Engineer: The binder covers a largely hydrophobic surface of helices, strands and loops on a PRELI/MSF1 domain-containing protein from Astrocoeniina.

Target: MVRHVEINHTFKHPFEKVISAYFQKYTCGKDSNVTSITVLQHKTDPETGEEYMLRRGECVNVLPGFFKKLCPFPAIQVEEEAWLNSKERRLRLHSYSLTWSKYASLEEFSTFKACENNPNWTSFEQRGSISVYGVGSFIGGMMESFGQSFLQRGANKGFNIMEDLIMTMSGRYTEA

Starting binder, a three-helix miniprotein: DEEEIKILIKLMEAFDKFFDDSEFSGRNFGMQALAFIISLVKFYTNPDEFIDDDEIKKLLKES

Structure prediction before any mutation:
């Protein structure tokens, strides 16, 4: 049985800064696992001004050597669809893994939006799931539950990386 | 089969401890877990490819 992990967070920063940091996090030097990013499609809805972008990236396998023997590939290809509406200050995201997807896959839906009660803050919502195939429901369910625990535990580390990027980009908040 | 399940559980415990003991600073923790899970699926479906590996044997013994 596939279950979604729901994650919610509030960044105490304006939408524009948060999404700038988001698009930079795959290429920054803070131990990013993403080594390449290619824009496959980029188009703008002429009626709404909403931008659509399809990107493909690679997430490097950084597991220790003994785990790498279980995982014989150097990276996982991922794709991400993005719908950016700058007027409504909303970014919707759909991310999914490509590599070895017949064995297991990861899918995430995310939304960044300026907070209604404080337009200088940004809300983040995400649903993520890992699906396992070809090993039956009991074994697959055990593997899925294990994977879902990492989606929950990894979120805070991701938010900390985003916060660091935002502060670095601003410069003014690092004064001691 | 029963032995294979025991091996899977030990591998999951070892990875969980590795994750807890390390300072993972990457933003794609889910992708690292996915890579590990894909490896478990391949192991479970073709265990003979891995069961004699010295590093795998060491991991199972130390866990």
């Amino acid at each position: 049985m596939v279950r979604h992990v729901e994650i919610n967070h509030t960044f105490k920063h304006p939408f524009e800064k948060v999404i700038s940091a988001y698009f930079q996090k795959y290429t920054c030097g803070k131990d990013s696992n993403v080594t390449s990013i290619t824009v496959l499609q980029h188009k703008t809805d002429p009626e709404t001004g909403e931008e659509y972008m399809l990107r493909r990236g690679e997430c490097v396998n950084v597991l220790p050597g003994f785990f790498k023997k279980l995982c014989p590939f150097p990276a996982i290809q991922v794709e991400e669809e993005a719908w950016l509406n700058s007027k409504e200050r909303r970014l919707r995201l759909h991310s999914y893994s490509l590599t070895w997807s017949k064995y297991a896959s990861l899918e995430e839906f995310s939304t960044f939006k300026a907070c209604e009660n404080n337009p200088n803050w940004t809300s983040f919502e995400q649903r993520g799931s890992i699906s396992v195939y070809g090993v039956g429901s009991f074994i697959g369910g055990m593997m899925e539950s294990f994977g879902q625990s990492f989606l929950q535990r990894g979120a805070n580390k991701g938010f900390n990386i985003m916060e660091d990027l935002i502060m670095t980009m601003s410069g003014r908040y690092t004064e001691a | 089969d029963e032995e294979e399940i025991k091996i899977l559980i030990k591998l999951m415990e070892a990875f969980d401890k590795f994750f807890d003991d390390s300072e993972f600073s990457g933003r794609n923790f889910g992708m690292q877990a996915l890579a590990f899970i894909i490896s478990l699926v391949k192991f479970y479906t073709n265990p003979d490819e891995f069961i004699d590996d010295d590093e795998i044997k060491k991991l199972l013994k130390e866990s």

Analyst: None of these binders has been made or tested; structures and outcomes alike are computed.

Engineer: Binder R27, in helix 2, grazes target Y26, and I56, in helix 3, grazes target F66 and L70. Do R to E at position 27 and I to F at position 56 improve recognition?

Analyst: No, predicted recognition is unaffected, so neither stays. F56 packs against target F66, while E27 contacts target I161 and the like-charged D31. Gain and repulsion may cancel.

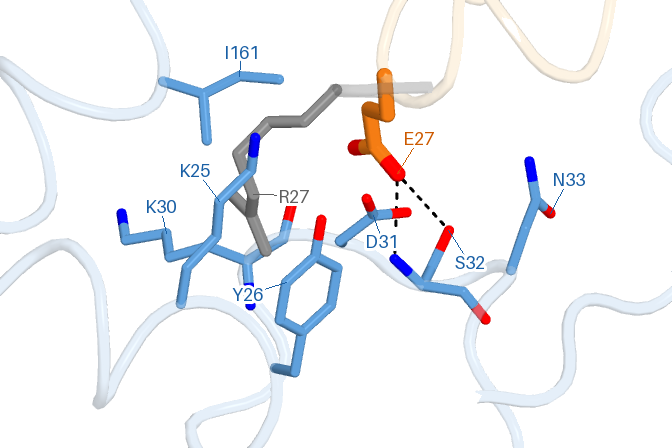
R to E at position 27 near target Y26, D31 and I161, with old side chain gray, new orange and target blue. Dashes in these pictures mark polar contacts in a single prediction; a bond that most other predictions lack is treated as absent in the text.

Engineer: In helix 1, M12 touches target M142, M143 and F146. Is M to Y at position 12 a downgrade?

Analyst: No, a predicted upgrade, and it becomes the best design so far. Y12 lies against target F146 and F150, where an aromatic ring probably fits better.

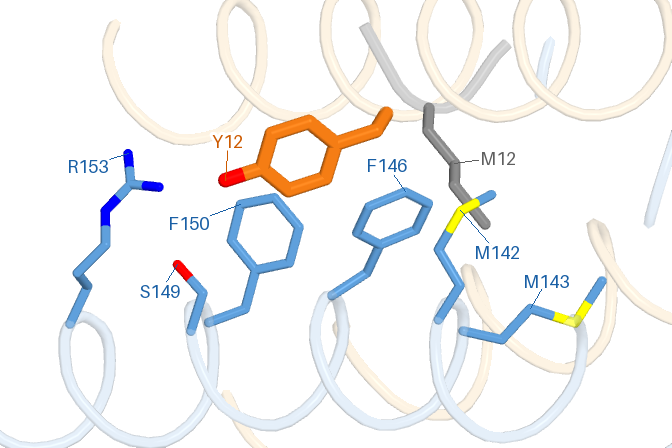
M to Y at position 12, with target F146 and F150.

Engineer: Y44, in helix 2, touches target V135, I139 and M143; E55, in helix 3, pairs with target K69. Can I order Y to F at position 44 with E to K at position 55 without losing binding?

Analyst: No, predicted binding drops. F44 keeps only target M143, and K55 touches target F66 without the salt bridge. Charge reversal is a plausible cause, but isn't isolated.

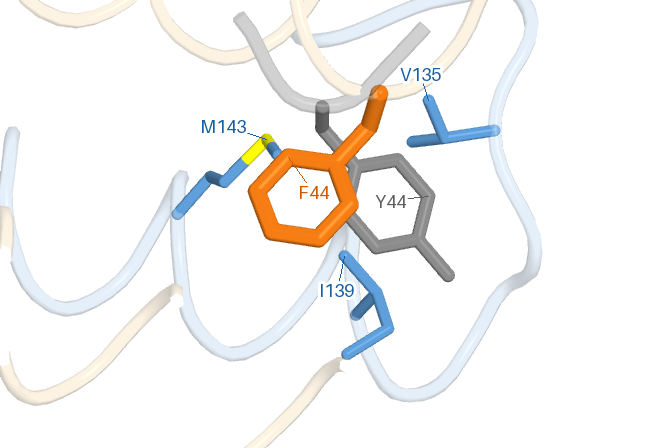
Y to F at position 44, with target V135, I139 and M143.

Engineer: D16, in helix 1, forms a salt bridge with target R153; F36, in helix 2, touches target F67, F146 and F150. Where does a variant with D to N at position 16 and F to W at position 36 stand?

Analyst: Behind the best design so far, by prediction. N16 hydrogen-bonds to target R153, and W36 keeps the same partners. Lost charge or added bulk could be responsible.

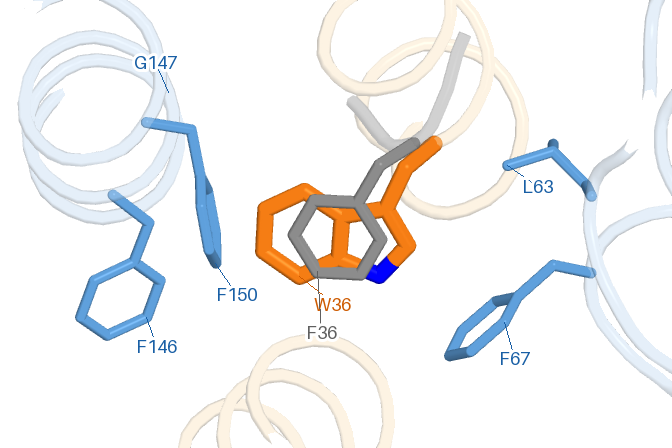
F to W at position 36, with target F67, F146 and F150.

Engineer: In helix 2, F29 touches target G154 and K157, and I37 touches target I130, M143 and G147. Rank F to L at position 29 plus I to M at position 37 against the best design so far.

Analyst: The existing design is predicted to bind more strongly. L29 keeps its partners, while M37 loses target M143. A smaller leucine or more flexible methionine may fit less snugly.

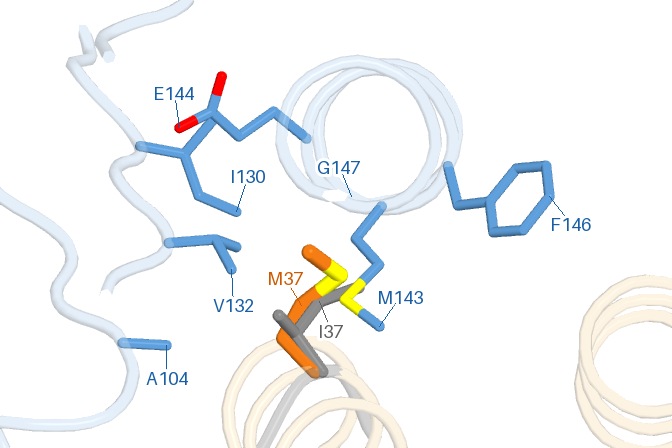
I to M at position 37, with target I130, M143 and G147.

Engineer: I5, in helix 1, touches target F138 and M142; G30, in helix 2, skims target L106 and L151. Do I to V at position 5 and G to K at position 30 improve recognition?

Analyst: Yes, predicted recognition improves, and both carry forward. V5 keeps its partners. K30 packs along target L151 and G154, forms a salt bridge with E108 and hydrogen-bonds to Q126. Lysine plausibly fills space with a polar far end, though it isn't tried alone.

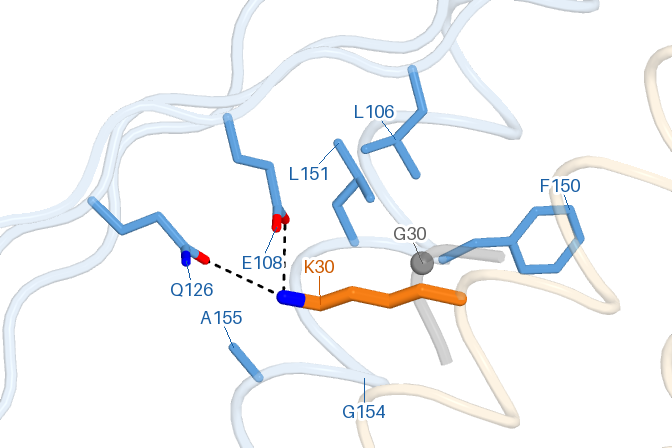
G to K at position 30, with target E108, Q126 and L151.

Engineer: Q32, in helix 2, hydrogen-bonds to the target backbone at V60 and V62. Is Q to M at position 32 a downgrade?

Analyst: No, a lateral move in the prediction, and it isn't kept. M32 rests on target N61 and V62, perhaps replacing the hydrogen bonds with packing.

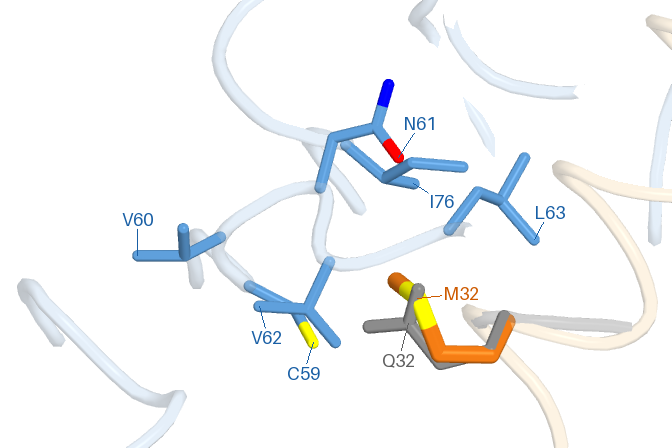
Q to M at position 32, with target V60, N61 and V62.

Engineer: E55 now touches target F66 and hydrogen-bonds to its backbone. Can I safely order E to M at position 55?

Analyst: No, binding is expected to drop. M55 retains the packing but loses the hydrogen bond. This spot near target K69 may prefer an acid.

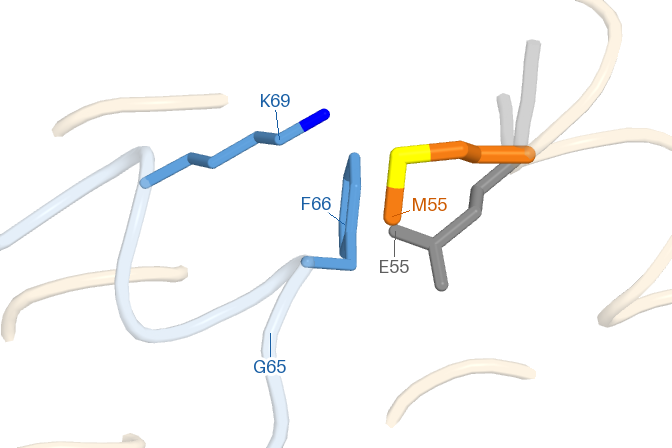
E to M at position 55, with target G65, F66 and K69.

Engineer: Loop residue F24 rests on target V62. Where does F to S at position 24 stand?

Analyst: Behind, in predicted binding. S24 makes no lasting target contact, so the ring probably provides useful hydrophobic cover.

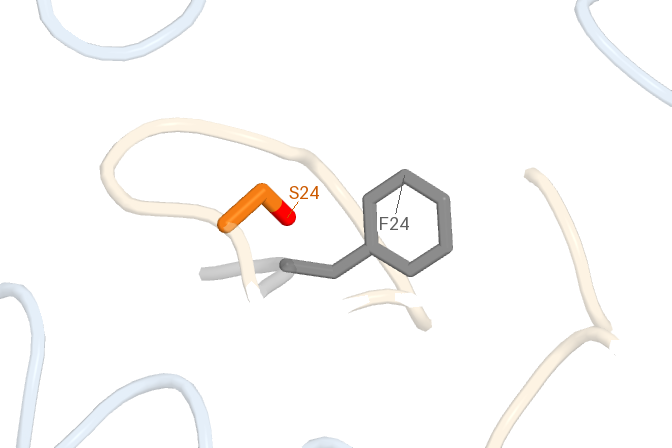
F to S at position 24, with the old binder overlaid on the new pose and no target residue near enough to draw.

Engineer: L34, in helix 2, touches target A104, S105 and L106; loop residue F50 touches target F66 and L70. Rank L to F at position 34 plus F to Y at position 50.

Analyst: The designs look equivalent in the prediction, so neither mutation stays. Both residues keep their partners and F34 adds target S97, but binder A35 and I38 lose target F73, possibly offsetting that.

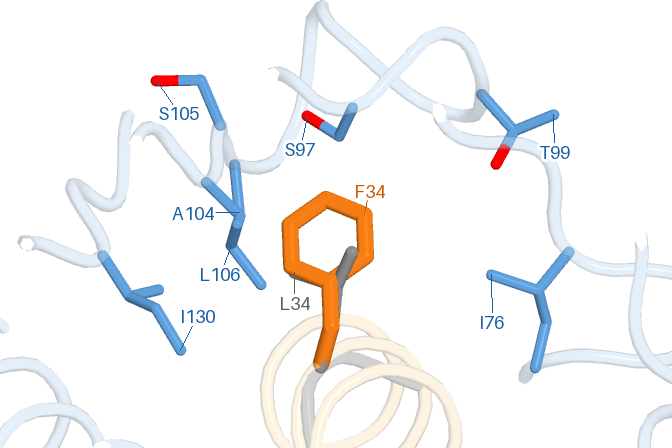
L to F at position 34, with target S97, A104 and L106.

Engineer: S39, in helix 2, touches target F67 and L70, and E55 holds target F66. Do S to M at position 39 and E to Y at position 55 improve recognition?

Analyst: No, predicted recognition worsens. M39 adds target C71, while Y55 packs on F66 without the hydrogen bond. Losing the acid could suffice, leaving M39's effect uncertain.

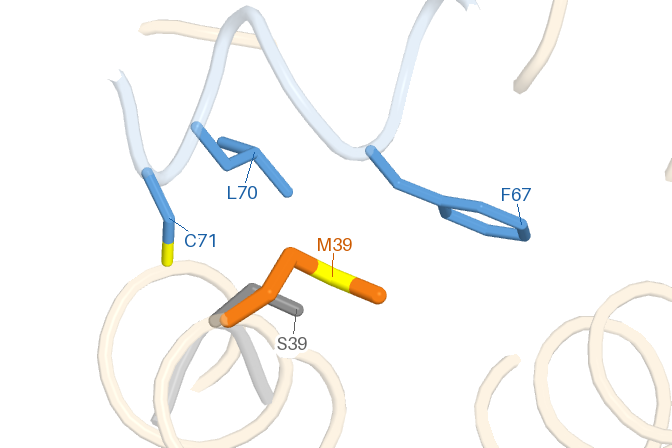
S to M at position 39, with target F67, L70 and C71.

Engineer: L11, in helix 1, touches target F66 and F67; K30 bonds to target E108 and Q126. Is L to T at position 11 with K to H at position 30 a downgrade?

Analyst: Yes, a large predicted downgrade. T11 only brushes target F67. H30 hydrogen-bonds to target E108 and the backbone of L151 and A155, but loses the salt bridge and Q126. Weaker packing and lost charge may both contribute.

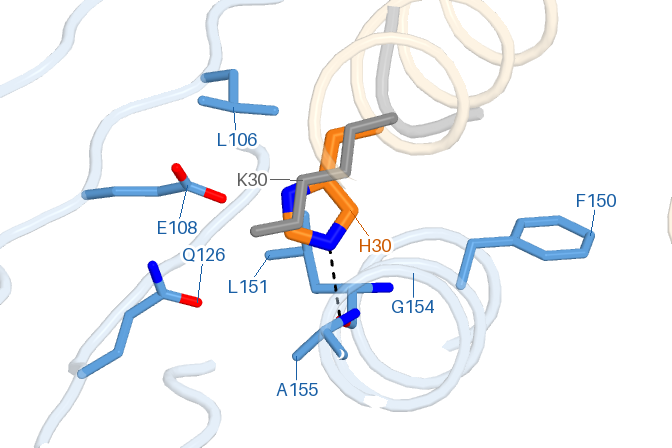
K to H at position 30, with target E108, Q126 and L151.

Engineer: E55 still has its packing and backbone bond with target F66. Can I order E to I at position 55 without losing binding?

Analyst: No, modelled binding falls. I55 merely packs on F66, again suggesting that hydrophobic contact cannot replace the acid.

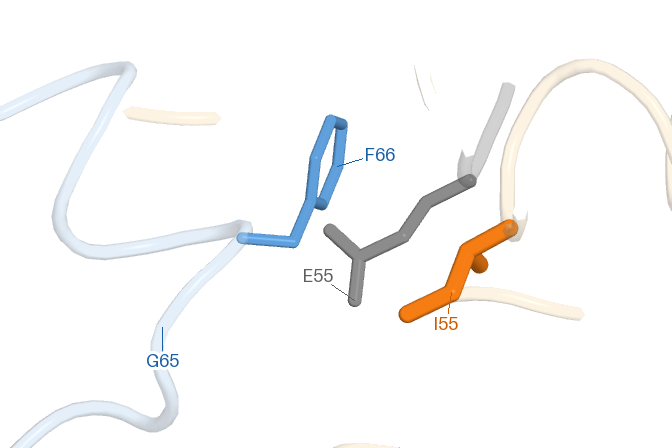
E to I at position 55, with target G65 and F66.

Engineer: Y44 touches target I139 and M143, and I56 touches target F66. Where does Y to F at position 44 with I to F at position 56 stand?

Analyst: Ahead by prediction, making it the best design so far. Both keep their partners, so their contacts don't explain the gain. Elsewhere, binder E4 reaches target I139 and binder L59 reaches target F67. Neither mutation is tried alone.

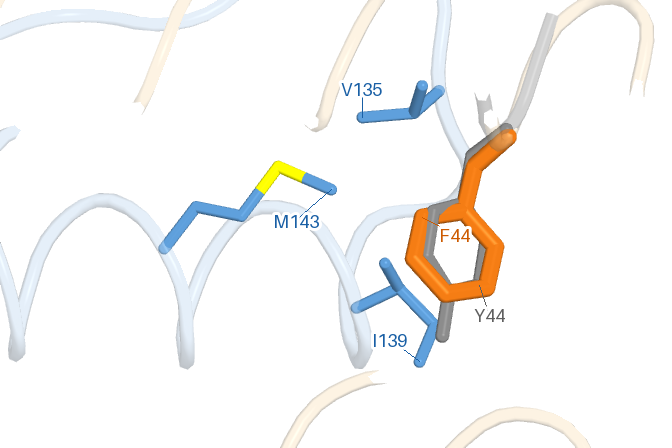
Y to F at position 44, with target I139 and M143.

Engineer: R27 hydrogen-bonds to target Y22 and Y26 and pairs with E80; K42, in helix 2, touches target L70, W100 and Y103. Rank R to E at position 27 plus K to R at position 42.

Analyst: Predicted binding is equivalent, and neither stays. E27 loses those bonds and approaches target E108, another acid. R42 adds a hydrogen bond to the target's L70 backbone, which may compensate.

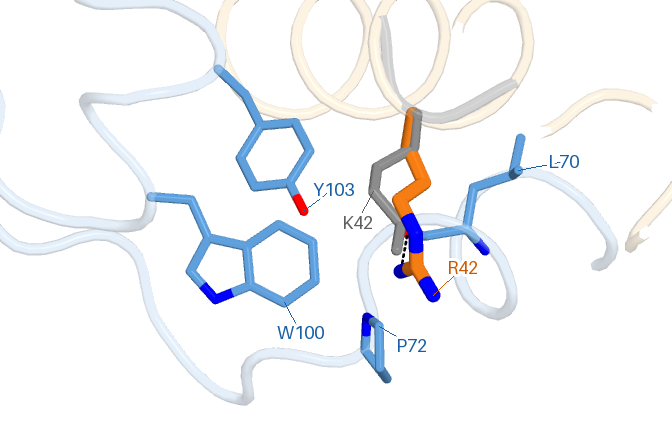
K to R at position 42, with target L70, W100 and Y103.

Engineer: Loop residue D52 has no stable target contact; E55 now bonds to both target F66 and K69. Do D to N at position 52 and E to D at position 55 improve recognition?

Analyst: No, predicted recognition is unchanged, so neither is adopted. N52 remains unengaged. D55 loses the backbone bond but keeps the K69 salt bridge, suggesting that charge matters more.

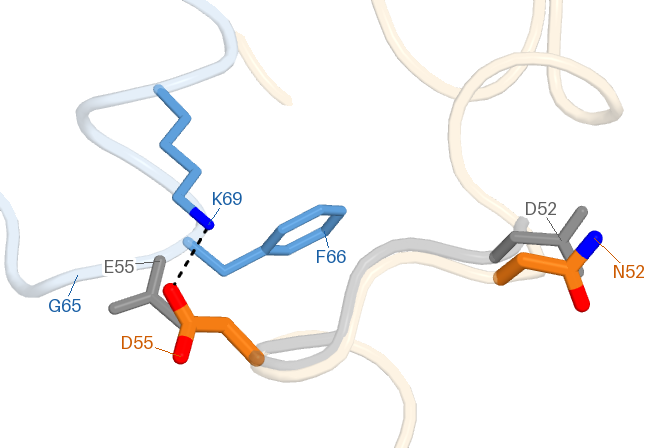
E to D at position 55 and D to N at position 52, with target F66 and K69.

Engineer: Q32 bonds to the target's V60 and V62 backbone; F44 touches target I139 and M143. Is Q to M at position 32 with F to D at position 44 a downgrade?

Analyst: Yes, a predicted downgrade. M32 again rests on target N61 and V62, which was neutral earlier. The likelier cause is D44, placing charge against hydrophobic target V135 and M143.

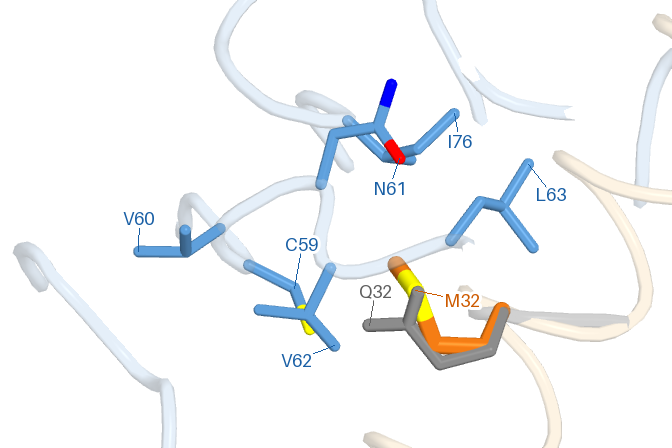
Q to M at position 32, with target N61 and V62.

Engineer: R27 bonds to target Y22, Y26 and E80; neighboring N28 touches target D31, N33 and C59. Can I safely order R to E at position 27 with N to Q at position 28?

Analyst: Yes, predicted binding holds steady, though neither is kept. E27 pairs with target K25 despite nearby E108, and Q28 hydrogen-bonds to target D31. This polar region seems to accept alternative pairings.

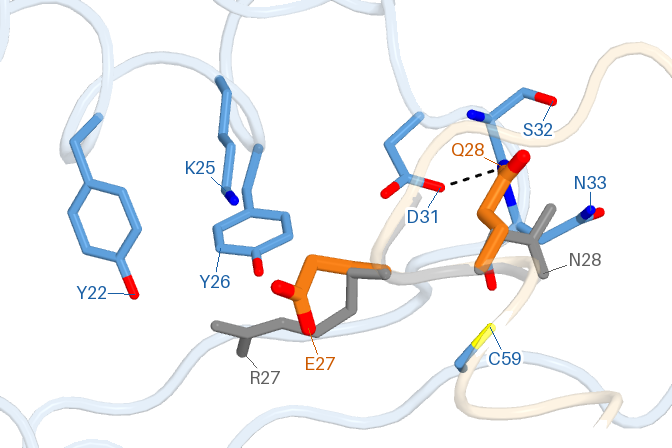
N to Q at position 28 and R to E at position 27, with target K25, Y26 and D31.

Engineer: L59, in helix 3, touches target F66 and F67. Where does L to D at position 59 stand?

Analyst: Behind, according to the prediction. D59 hardly reaches F66; a short, charged side chain probably covers those rings poorly.

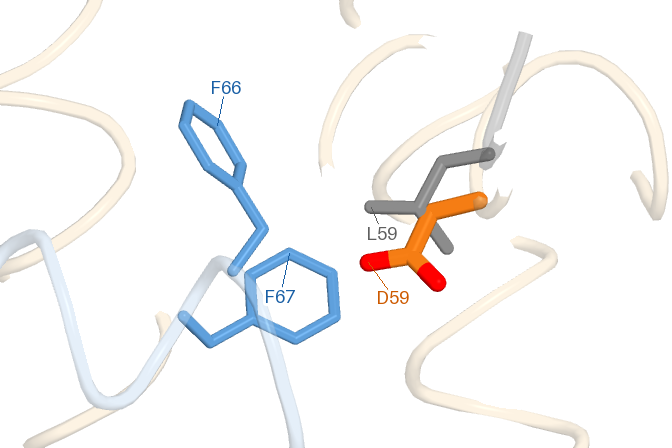
L to D at position 59, with target F66 and F67.

Engineer: Which design is best overall, and what does this target want?

Analyst: The best carries V5, Y12, K30, F44 and F56. It is predicted to be far better than the start, with a confidently modelled interface.

Its sequence: DEEEVKILIKLYEAFDKFFDDSEFSGRNFKMQALAFIISLVKFFTNPDEFIDDDEFKKLLKES

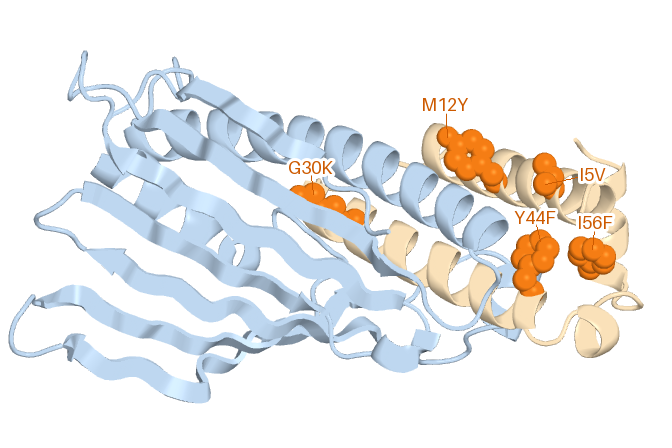
The final complex, target pale blue and binder pale orange, with side chains that differ from the start as orange spheres.

Analyst: The predictions favor a hydrophobic core with well-placed charges. Binder helix 2 supplies much of the packing, including F29, F36 and I37. They favor tyrosine at binder position 12 against target F146 and F150, phenylalanine at 24 against target V62, and leucine at 59 against target F66 and F67. Position 55 prefers an acid near target K69.

With less certainty, because the mutations come in pairs, they favor binder K30 facing target E108, D16 facing target R153, L11 against target F67, and F44 together with F56. Binder positions 27 and 32 appear tolerant. Avoid removing the acid at 55, or putting small polar or charged side chains at 11, 24, 44 and 59.